Scientist: The target is a type II toxin-antitoxin system RelE/ParE family toxin from Micrococcales: MTEHKPVQLLDGSSVVLAIVRPSGACDTQEFLRSLNFRFLARYQRYLEYLRDGVLIKSPENFRRLSLPGSAAVVFEIKVDKYRLYIVRFRSAWYATHGRVKPKDNQVNQEIKKALEIFWEGIGDVS

The starting antibody Fv, numbered sequentially along each chain, is: VH: EVQLVQSGAEVKKPGSSVKVSCKASGGINILYATSWVRQAPGQGLEWMGGILHINGSTNYAQKFQGRVTITADESTSTAYMELSSLRSEDTAVYYCARGPVGYVWLRIWGQGTLVTVSS VL: NFMLTQPHSVSESPGKTVTISCTRSSGSIGSNPVYWYQQRPGSAPTTVIYRNNKRPSGVPDRFSGSIDSSSNSASLTISGLKTEDEADYYCQSGGSFPTVAVFGGGTKLTVL

Predicted structure:
């Protein structure tokens, strides 16, 4: 039985990861592969900031989307028209998916989607 | 944590080709690029080219354009550099190095592969 | 399209401070981040400074980097020199991929 653990987005980092669905799909990697180089490089830099505890300018490039008291807190990393959704859980960051920025009335759907992907992927499966 | 392990030393004749491998212990990471750098005996470091792991895009130093081919095989976590039409001045240690795609920082280096071109 | 020029060699006594320069031939030194590598004989290079003035984990704080726009140069400064610092040092710059990485010619540091 093959299990799909979160993958490292940065070499040697156990604290900045991407969720892999039980199917083996990694929505974050599919999103990153769709970007031109300029935007990919900016996401690389912001992910390094998260690894290193360096502040990302908020709300311009980084914003909390869900209540801070929950066990898993949803954030977005903003680059131009793109949004990468990432979940803070315990001591690590788990990217779930990315897209072109949603309409305001769709933001709650993206928060829900991020949490669904996170819990589906982080759950203990064997 | 990530280590780059290169293939062993080679002795080649002028006019032939060499293909050096570079295996990453942590696998291929799509947010990174692999570069190839050579160093002739007693000389400095010279960048040859690189490959983006996310899509396989390559870029080569003008000096090597047409003679160098850089590839990567995700399934074996290995990058390759092939240099053709070898000359004696191609005798050097060839390094692979890996860094984040947003910078030309060569953060992690392989141990180097000596290629000797002699008649 | 630019070159980076380093002194061929520098020497200094243990406990003293040395500065290695890296001068850019065209365009501004501030246009692209500068990286510094240490290379001991028989070994691969290792990073001592990245992005002008930052140290990777494990590099002692006696290593520092700086940029000087008036001389169009970068500098690596090593204070409290130790015999183990004897090595070749290379500066390197260039834009983000797919631009070309450019190395300086290298500087041999002798600690006497």
């Amino acid at each position: 039985m093959t299990e799909h653990k979160p993958v490292q987005l940065l070499d040697g980092s156990s604290v900045v990861l991407a969720i892999v669905r039980p199917s083996g799909a990694c929505d974050t990697q599919e999103f990153l592969r769709s970007l031109n180089f300029r935007f990919l490089a900016r996401y690389q830099r912001y992910l390094e900031y998260l690894r290193d505890g360096v502040l990302i300018k908020s709300p311009e490039n980084f914003r909390r989307l869900s209540l801070p008291g929950s066990a898993a807190v949803v954030f977005e990393i903003k680059v131009d028209k793109y949004r990468l959704y990432i979940v803070r859980f315990r001591s690590a960051w788990y990217a779930t998916h990315g897209r072109v920025k949603p309409k305001d009335n769709q933001v709650n759907q993206e928060i829900k989607k991020a949490l669904e992907i996170f819990w589906e992927g982080i759950g203990d499966v064997s | 944590e990530v280590q780059l392990v290169q293939s062993g030393a080679e002795v080649k004749k002028p006019g032939s080709s060499v293909k050096v491998s570079c295996k990453a212990s942590g696998g291929i990471n799509i947010l990174y690029a692999t570069s190839w750098v050579r160093q002739a005996p007693g000389q400095g470091l010279e960048w040859m080219g690189g490959i983006l792991h996310i899509n396989g895009s390559t870029n080569y130093a003008q000096k090597f354009q047409g003679r160098v081919t850089i590839t990567a095989d995700e399934s074996t976590s290995t990058a390759y550099m092939e240099l053709s039409s070898l000359r004696s001045e191609d005798t050097a240690v060839y390094y692979c190095a890996r860094g984040p795609v947003g910078y030309v920082w060569l953060r992690i280096w392989g141990q180097g592969t000596l290629v000797t071109v002699s008649s | 399209n630019f070159m980076l020029t380093q002194p061929h060699s520098v020497s200094e006594s243990p406990g003293k401070t040395v500065t290695i320069s890296c001068t850019r031939s065209s365009g501004s030194i501030g246009s692209n981040p500068v990286y510094w590598y240490q290379q001991r004989p028989g070994s691969a290079p290792t990073t001592v400074i990245y992005r002008n003035n930052k140290r990777p984990s494990g590099v002692p704080d006696r290593f520092s980097g700086s940029i000087d726009s008036s001389s169009n140069s970068a500098s690596l400064t090593i204070s409290g020199l130790k015999t183990e610092d004897e090595a070749d040092y290379y500066c390197q710059s260039g834009g983000s991929f797919p631009t070309v990485a450019v190395f300086g010619g290298g500087t041999k540091l002798t600690v006497l």

Colleague: Every structure and effect on binding here is computed, not measured.

Scientist: Is binding impaired by VH Ile28Thr together with VH Asn29Ser?

Colleague: Not at all; predicted binding is greatly enhanced, and this design becomes the parent. Ser29 keeps asparagine's hydrogen bond to target Asp11 but drops the one to Leu9. VH Ile30 and Leu31 now pair backbone to backbone with target Gln8 and Leu9. That pairing may explain the gain, though neither replacement can be credited alone.

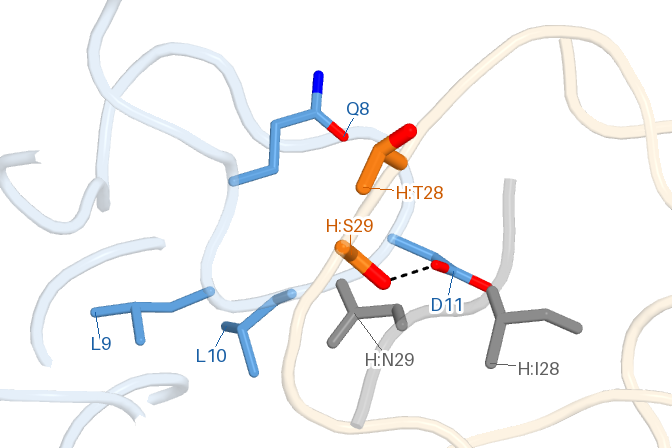
VH Ile28Thr and Asn29Ser, old side chains gray and new orange, with target Gln8, Leu9, Leu10 and Asp11 in blue. The close-ups each come from a single predicted structure, whose polar contacts are dashed; the text goes by what most predictions agree on, which may be fewer bonds.

Scientist: If VH Arg107Met were made, would binding suffer?

Colleague: Yes, predicted binding suffers badly. Arginine forms a salt bridge with target Asp11, while neutral methionine finds no lasting contact, so the charge probably matters.

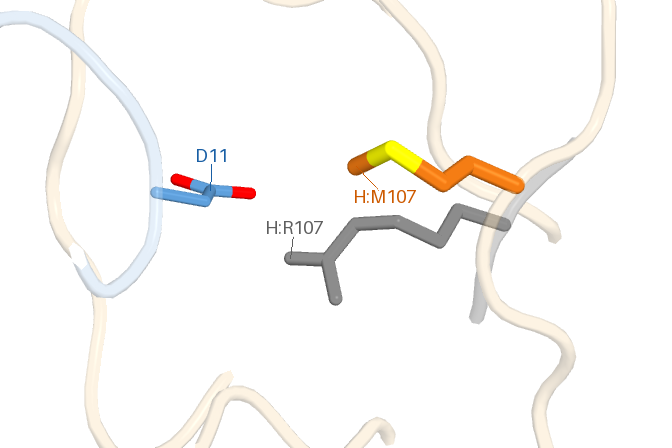
VH Arg107Met with target Asp11.

Scientist: I'm worried VH Ile30Phe might wreck binding. Should I be?

Colleague: No, predicted binding is about the same, and the parent stays. Both side chains lie against target Leu9 and Gln29. Phenylalanine reaches target Leu32 but gives up Val7 and the backbone bond to Gln8, so gains and losses may cancel.

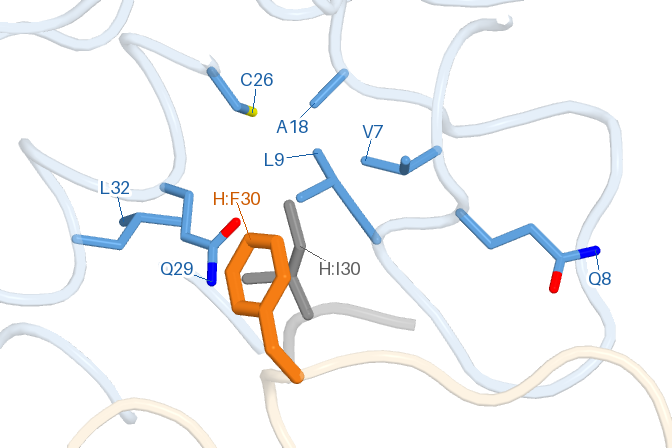
VH Ile30Phe with target Val7, Gln8, Leu9, Gln29 and Leu32.

Scientist: Is the VH Leu31Tyr design a weaker or stronger partner?

Colleague: Much weaker, the prediction says. Leucine sits among target Leu10, Leu32, Leu40 and Gln44. Tyrosine extends to target Tyr43 and Leu47 and hydrogen-bonds to the Leu40 backbone, but loses the backbone pairing with Leu9. Its bulk may displace the binder's loop.

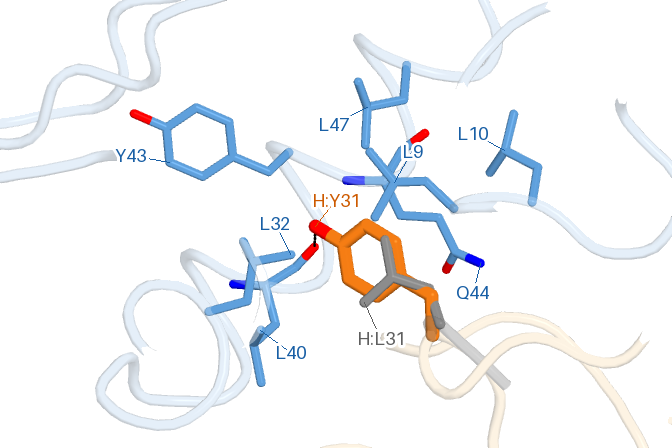
VH Leu31Tyr with target Leu9, Leu40, Tyr43 and Leu47.

Scientist: Is binding impaired by VH Leu52Phe?

Colleague: Yes, it's predicted to be impaired. Either residue in this CDR-H2 position rests against target Phe37, so the contacts don't explain the loss.

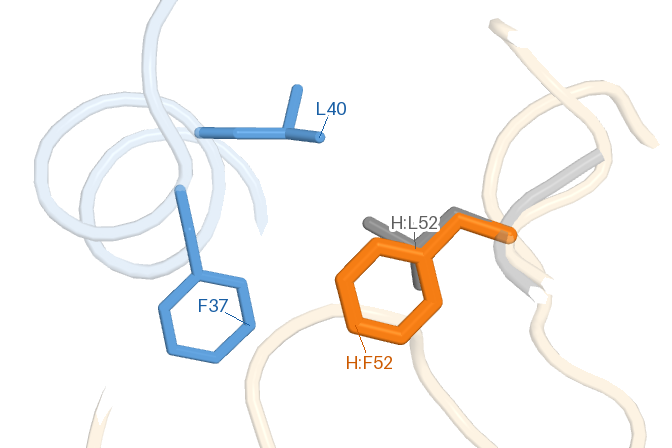
VH Leu52Phe with target Phe37 and Leu40.

Scientist: If VH Leu31Phe were made, would binding suffer?

Colleague: Yes, modelled binding falls sharply. Phenylalanine keeps the backbone bond to target Leu9 and adds Tyr43 and Leu47, but VH Arg107 loses its salt bridge to target Asp11. Both aromatic replacements touch more of the target yet fare worse, suggesting that a ring here strains the surrounding interface.

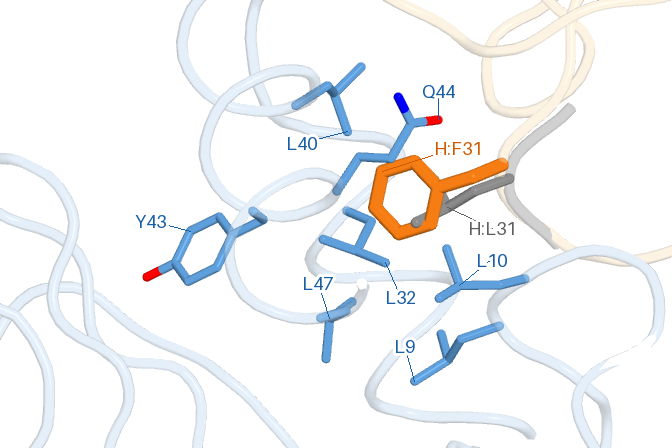
VH Leu31Phe with target Leu9, Leu40, Tyr43 and Leu47.

Scientist: Should I worry about combining VH Asn55Asp and VH Gly102Lys?

Colleague: Yes, binding is predicted to worsen greatly. Asp55 loses asparagine's faint contacts with target Arg33 and Leu35. Gly102 bonds through its backbone to target Gln44, whereas lysine meets target Ala41 and brings a positive charge near Arg45. Repulsion is plausible, but either replacement could be responsible.

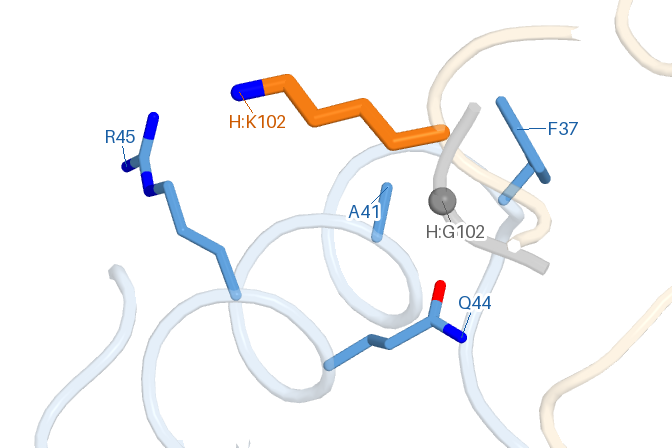
VH Gly102Lys with target Phe37, Ala41, Gln44 and Arg45.

Scientist: Does VH Leu52Ile make a weaker or stronger partner?

Colleague: Stronger, by prediction, and it becomes the parent. Isoleucine still meets target Phe37, while VH Glu74 in the framework gains a hydrogen bond to target Gln29. Branching nearer the backbone may adjust the fit, though the local contacts reveal no difference.

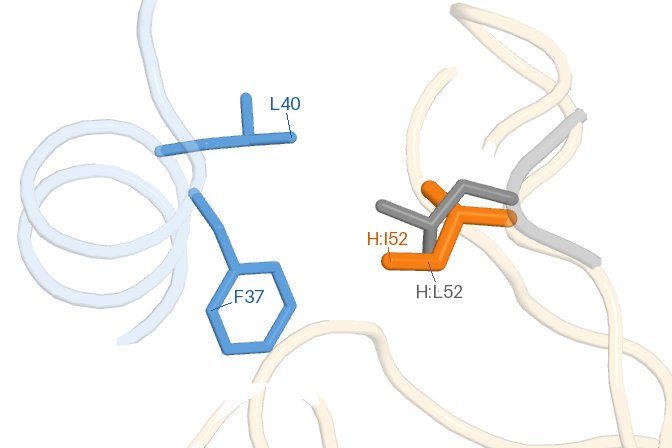
VH Leu52Ile with target Phe37 and Leu40.

Scientist: Is binding impaired by VH Ile54Val?

Colleague: No, predicted binding is enhanced, making this the parent. Valine retains contact with target Leu32 and Arg33, including its own backbone's bond to Arg33, and trades Gln29 for Leu40. VH Asn55 also settles against target Arg33. A smaller hydrophobic side chain may sit better against these helices.

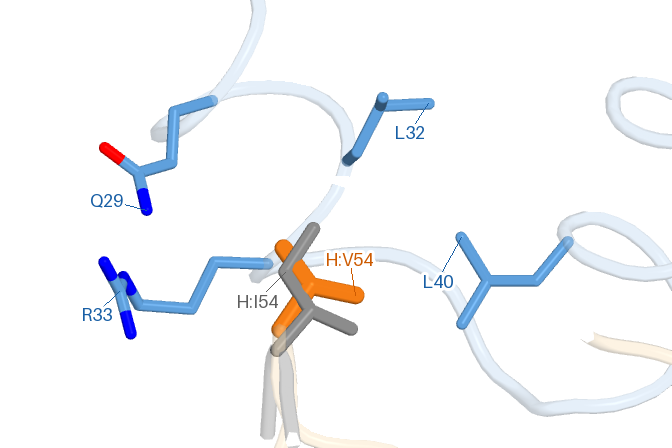
VH Ile54Val with target Gln29, Leu32, Arg33 and Leu40.

Scientist: If VH Val54Asp followed, would binding suffer?

Colleague: Yes, it's expected to suffer severely. Aspartate gains a salt bridge to target Arg33 but abandons Leu32 and Leu40. The charge pair apparently cannot repay the lost hydrophobic contact.

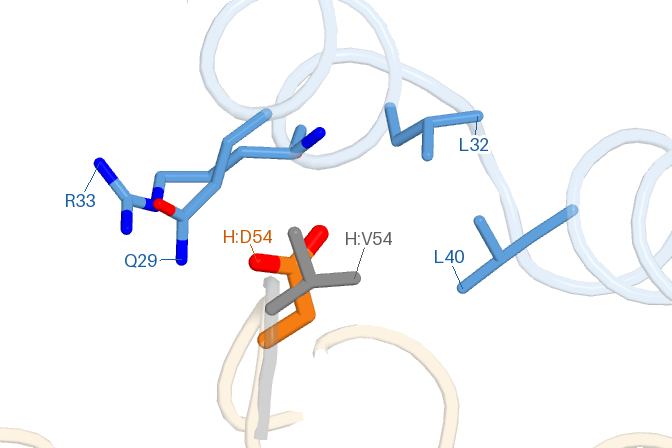
VH Val54Asp with target Leu32, Arg33 and Leu40.

Scientist: I'm worried VH Tyr32Trp might harm binding. Should I be?

Colleague: Yes, binding is predicted to worsen. Tyrosine lies against target Asp11, which tryptophan only grazes, and VH Tyr103 loses its hydrogen bond to target Glu48. The larger ring may fit poorly.

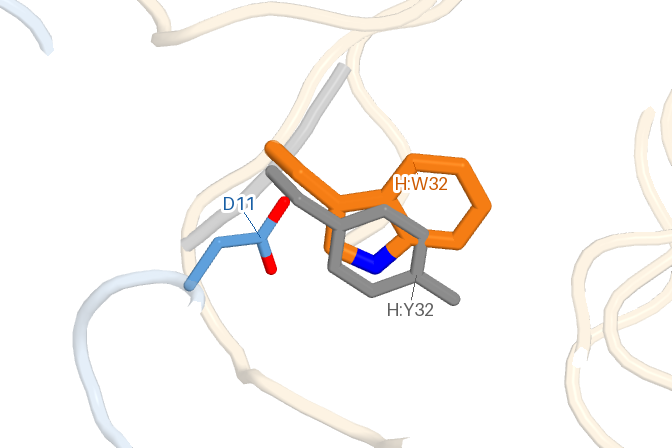
VH Tyr32Trp with target Asp11.

Scientist: Is the VL Phe97Tyr design a weaker or stronger partner?

Colleague: Apparently neither, as modelled, so the parent stays. Both rings contact target Phe37, and the added hydroxyl gains no bond to the target.

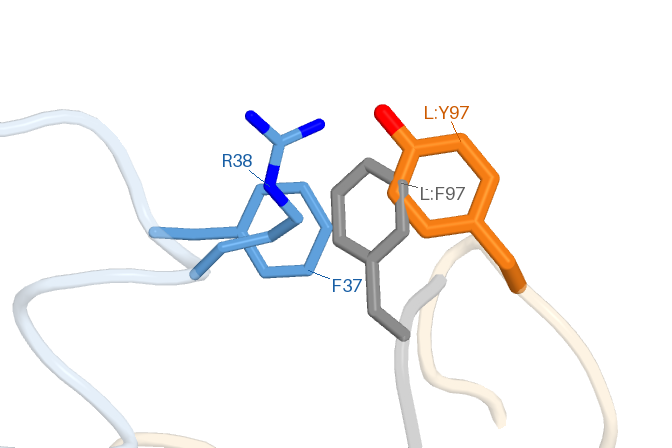
VL Phe97Tyr with target Phe37 and Arg38.

Scientist: Is binding impaired by VL Phe97Ser?

Colleague: No, predicted binding is preserved, though the replacement isn't kept. Serine loses the contact with target Phe37, while VH Thr28 gains a backbone bond to target Gln8. Either the ring contributes little or that bond compensates.

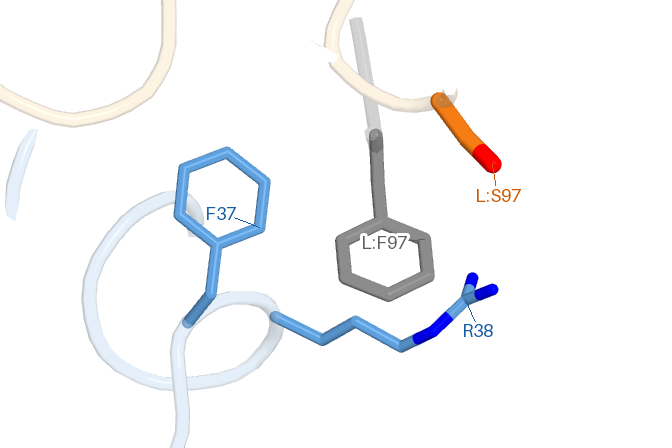
VL Phe97Ser with target Phe37 and Arg38.

Scientist: If VH Arg107Ala and VL Asn32Gln were made together, would binding suffer?

Colleague: Yes, computed binding declines. Alanine removes the salt bridge to target Asp11, and neither residue at VL position 32 holds a target contact. Given the methionine result, the missing bridge is the likelier cause, although this design doesn't isolate it.

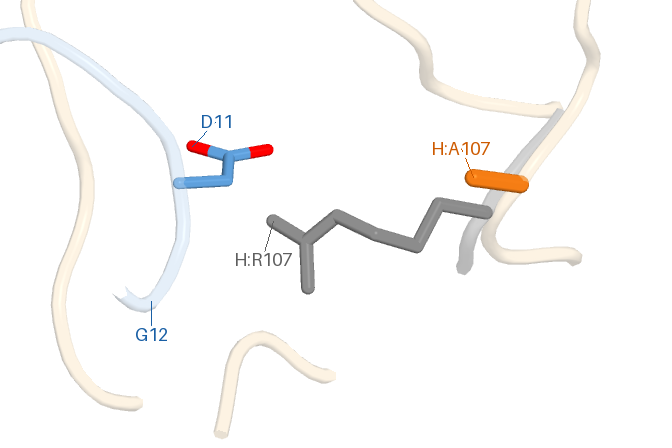
VH Arg107Ala with target Asp11 and Gly12.

Scientist: Should I worry that VL Arg51Met might wreck binding?

Colleague: No, it seems to leave predicted binding alone, and the parent stays. Methionine removes a positive charge near target Arg45 but makes no stable contact itself, and VH Pro100 slips off target Gln44. Any relief from repulsion appears small or offset.

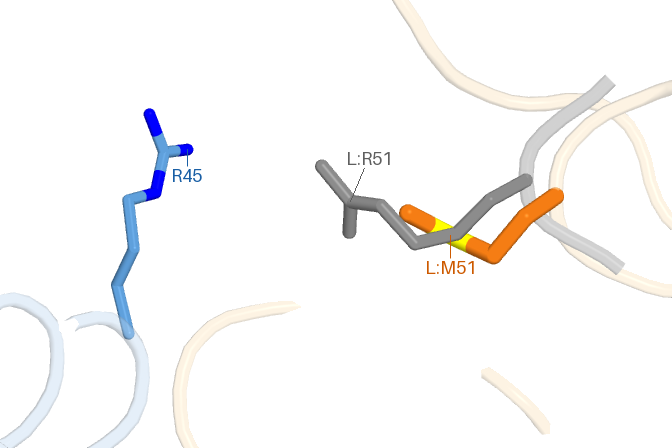
VL Arg51Met with target Arg45.

Scientist: Is the design with VH Thr28Glu and VH Val101Tyr a weaker or stronger partner?

Colleague: Much weaker, in the prediction. Glu28, like threonine, only brushes target Val7 and Gln8. Tyr101 keeps valine's contacts with target Leu40 and Gln44 and adds Phe37 and Ala41. However, VH Asn55 loses its bond to the target Leu35 backbone, and VH Pro100 leaves target Gln44. Crowding by the ring is possible, but the glutamate may contribute too.

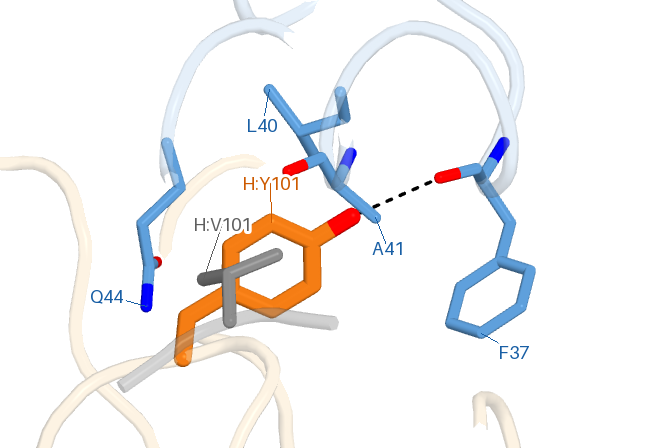
VH Val101Tyr with target Phe37, Leu40, Ala41 and Gln44.

Scientist: Which design comes out best overall?

Colleague: The one carrying VH Ile28Thr, Asn29Ser, Leu52Ile and Ile54Val. It is predicted to bind far better than the start, with a confidently modelled interface: VH: EVQLVQSGAEVKKPGSSVKVSCKASGGTSILYATSWVRQAPGQGLEWMGGIIHVNGSTNYAQKFQGRVTITADESTSTAYMELSSLRSEDTAVYYCARGPVGYVWLRIWGQGTLVTVSS VL: NFMLTQPHSVSESPGKTVTISCTRSSGSIGSNPVYWYQQRPGSAPTTVIYRNNKRPSGVPDRFSGSIDSSSNSASLTISGLKTEDEADYYCQSGGSFPTVAVFGGGTKLTVL

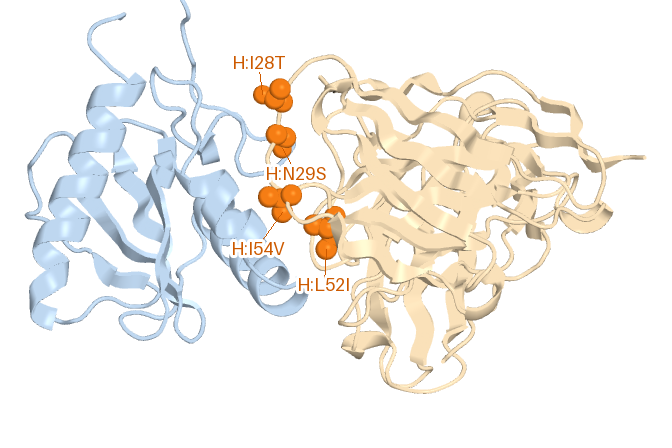
The final complex, target pale blue and binder pale orange, with side chains that differ from the start as orange spheres.

Scientist: What does this target want from a binder?

Colleague: The predictions favor an interface carried mainly by VH. In CDR-H1, they favor Thr28 with Ser29, and backbone pairing of positions 30 and 31 with target Gln8 and Leu9. Position 31 prefers leucine, while 30 accepts isoleucine or phenylalanine. Target Asp11 is held by VH Ser29 and Tyr32 and by salt bridges from VH Arg98 and Arg107.

Against the target's helices, modest aliphatic side chains do best: VH Ile52 on target Phe37, and VH Val54 on target Leu32 and Leu40. VH Pro100, Val101 and Tyr103 cover target Gln44 and Glu48, while VL positions 51 and 97 tolerate the replacements tried.

The predictions disfavor aromatics at VH 31 or 52, tryptophan at VH 32, aspartate at VH 54 and losing the positive charge at VH 107. Extra bulk at VH 101 and positive charge at VH 102 are also suspect, though that evidence comes only from paired replacements.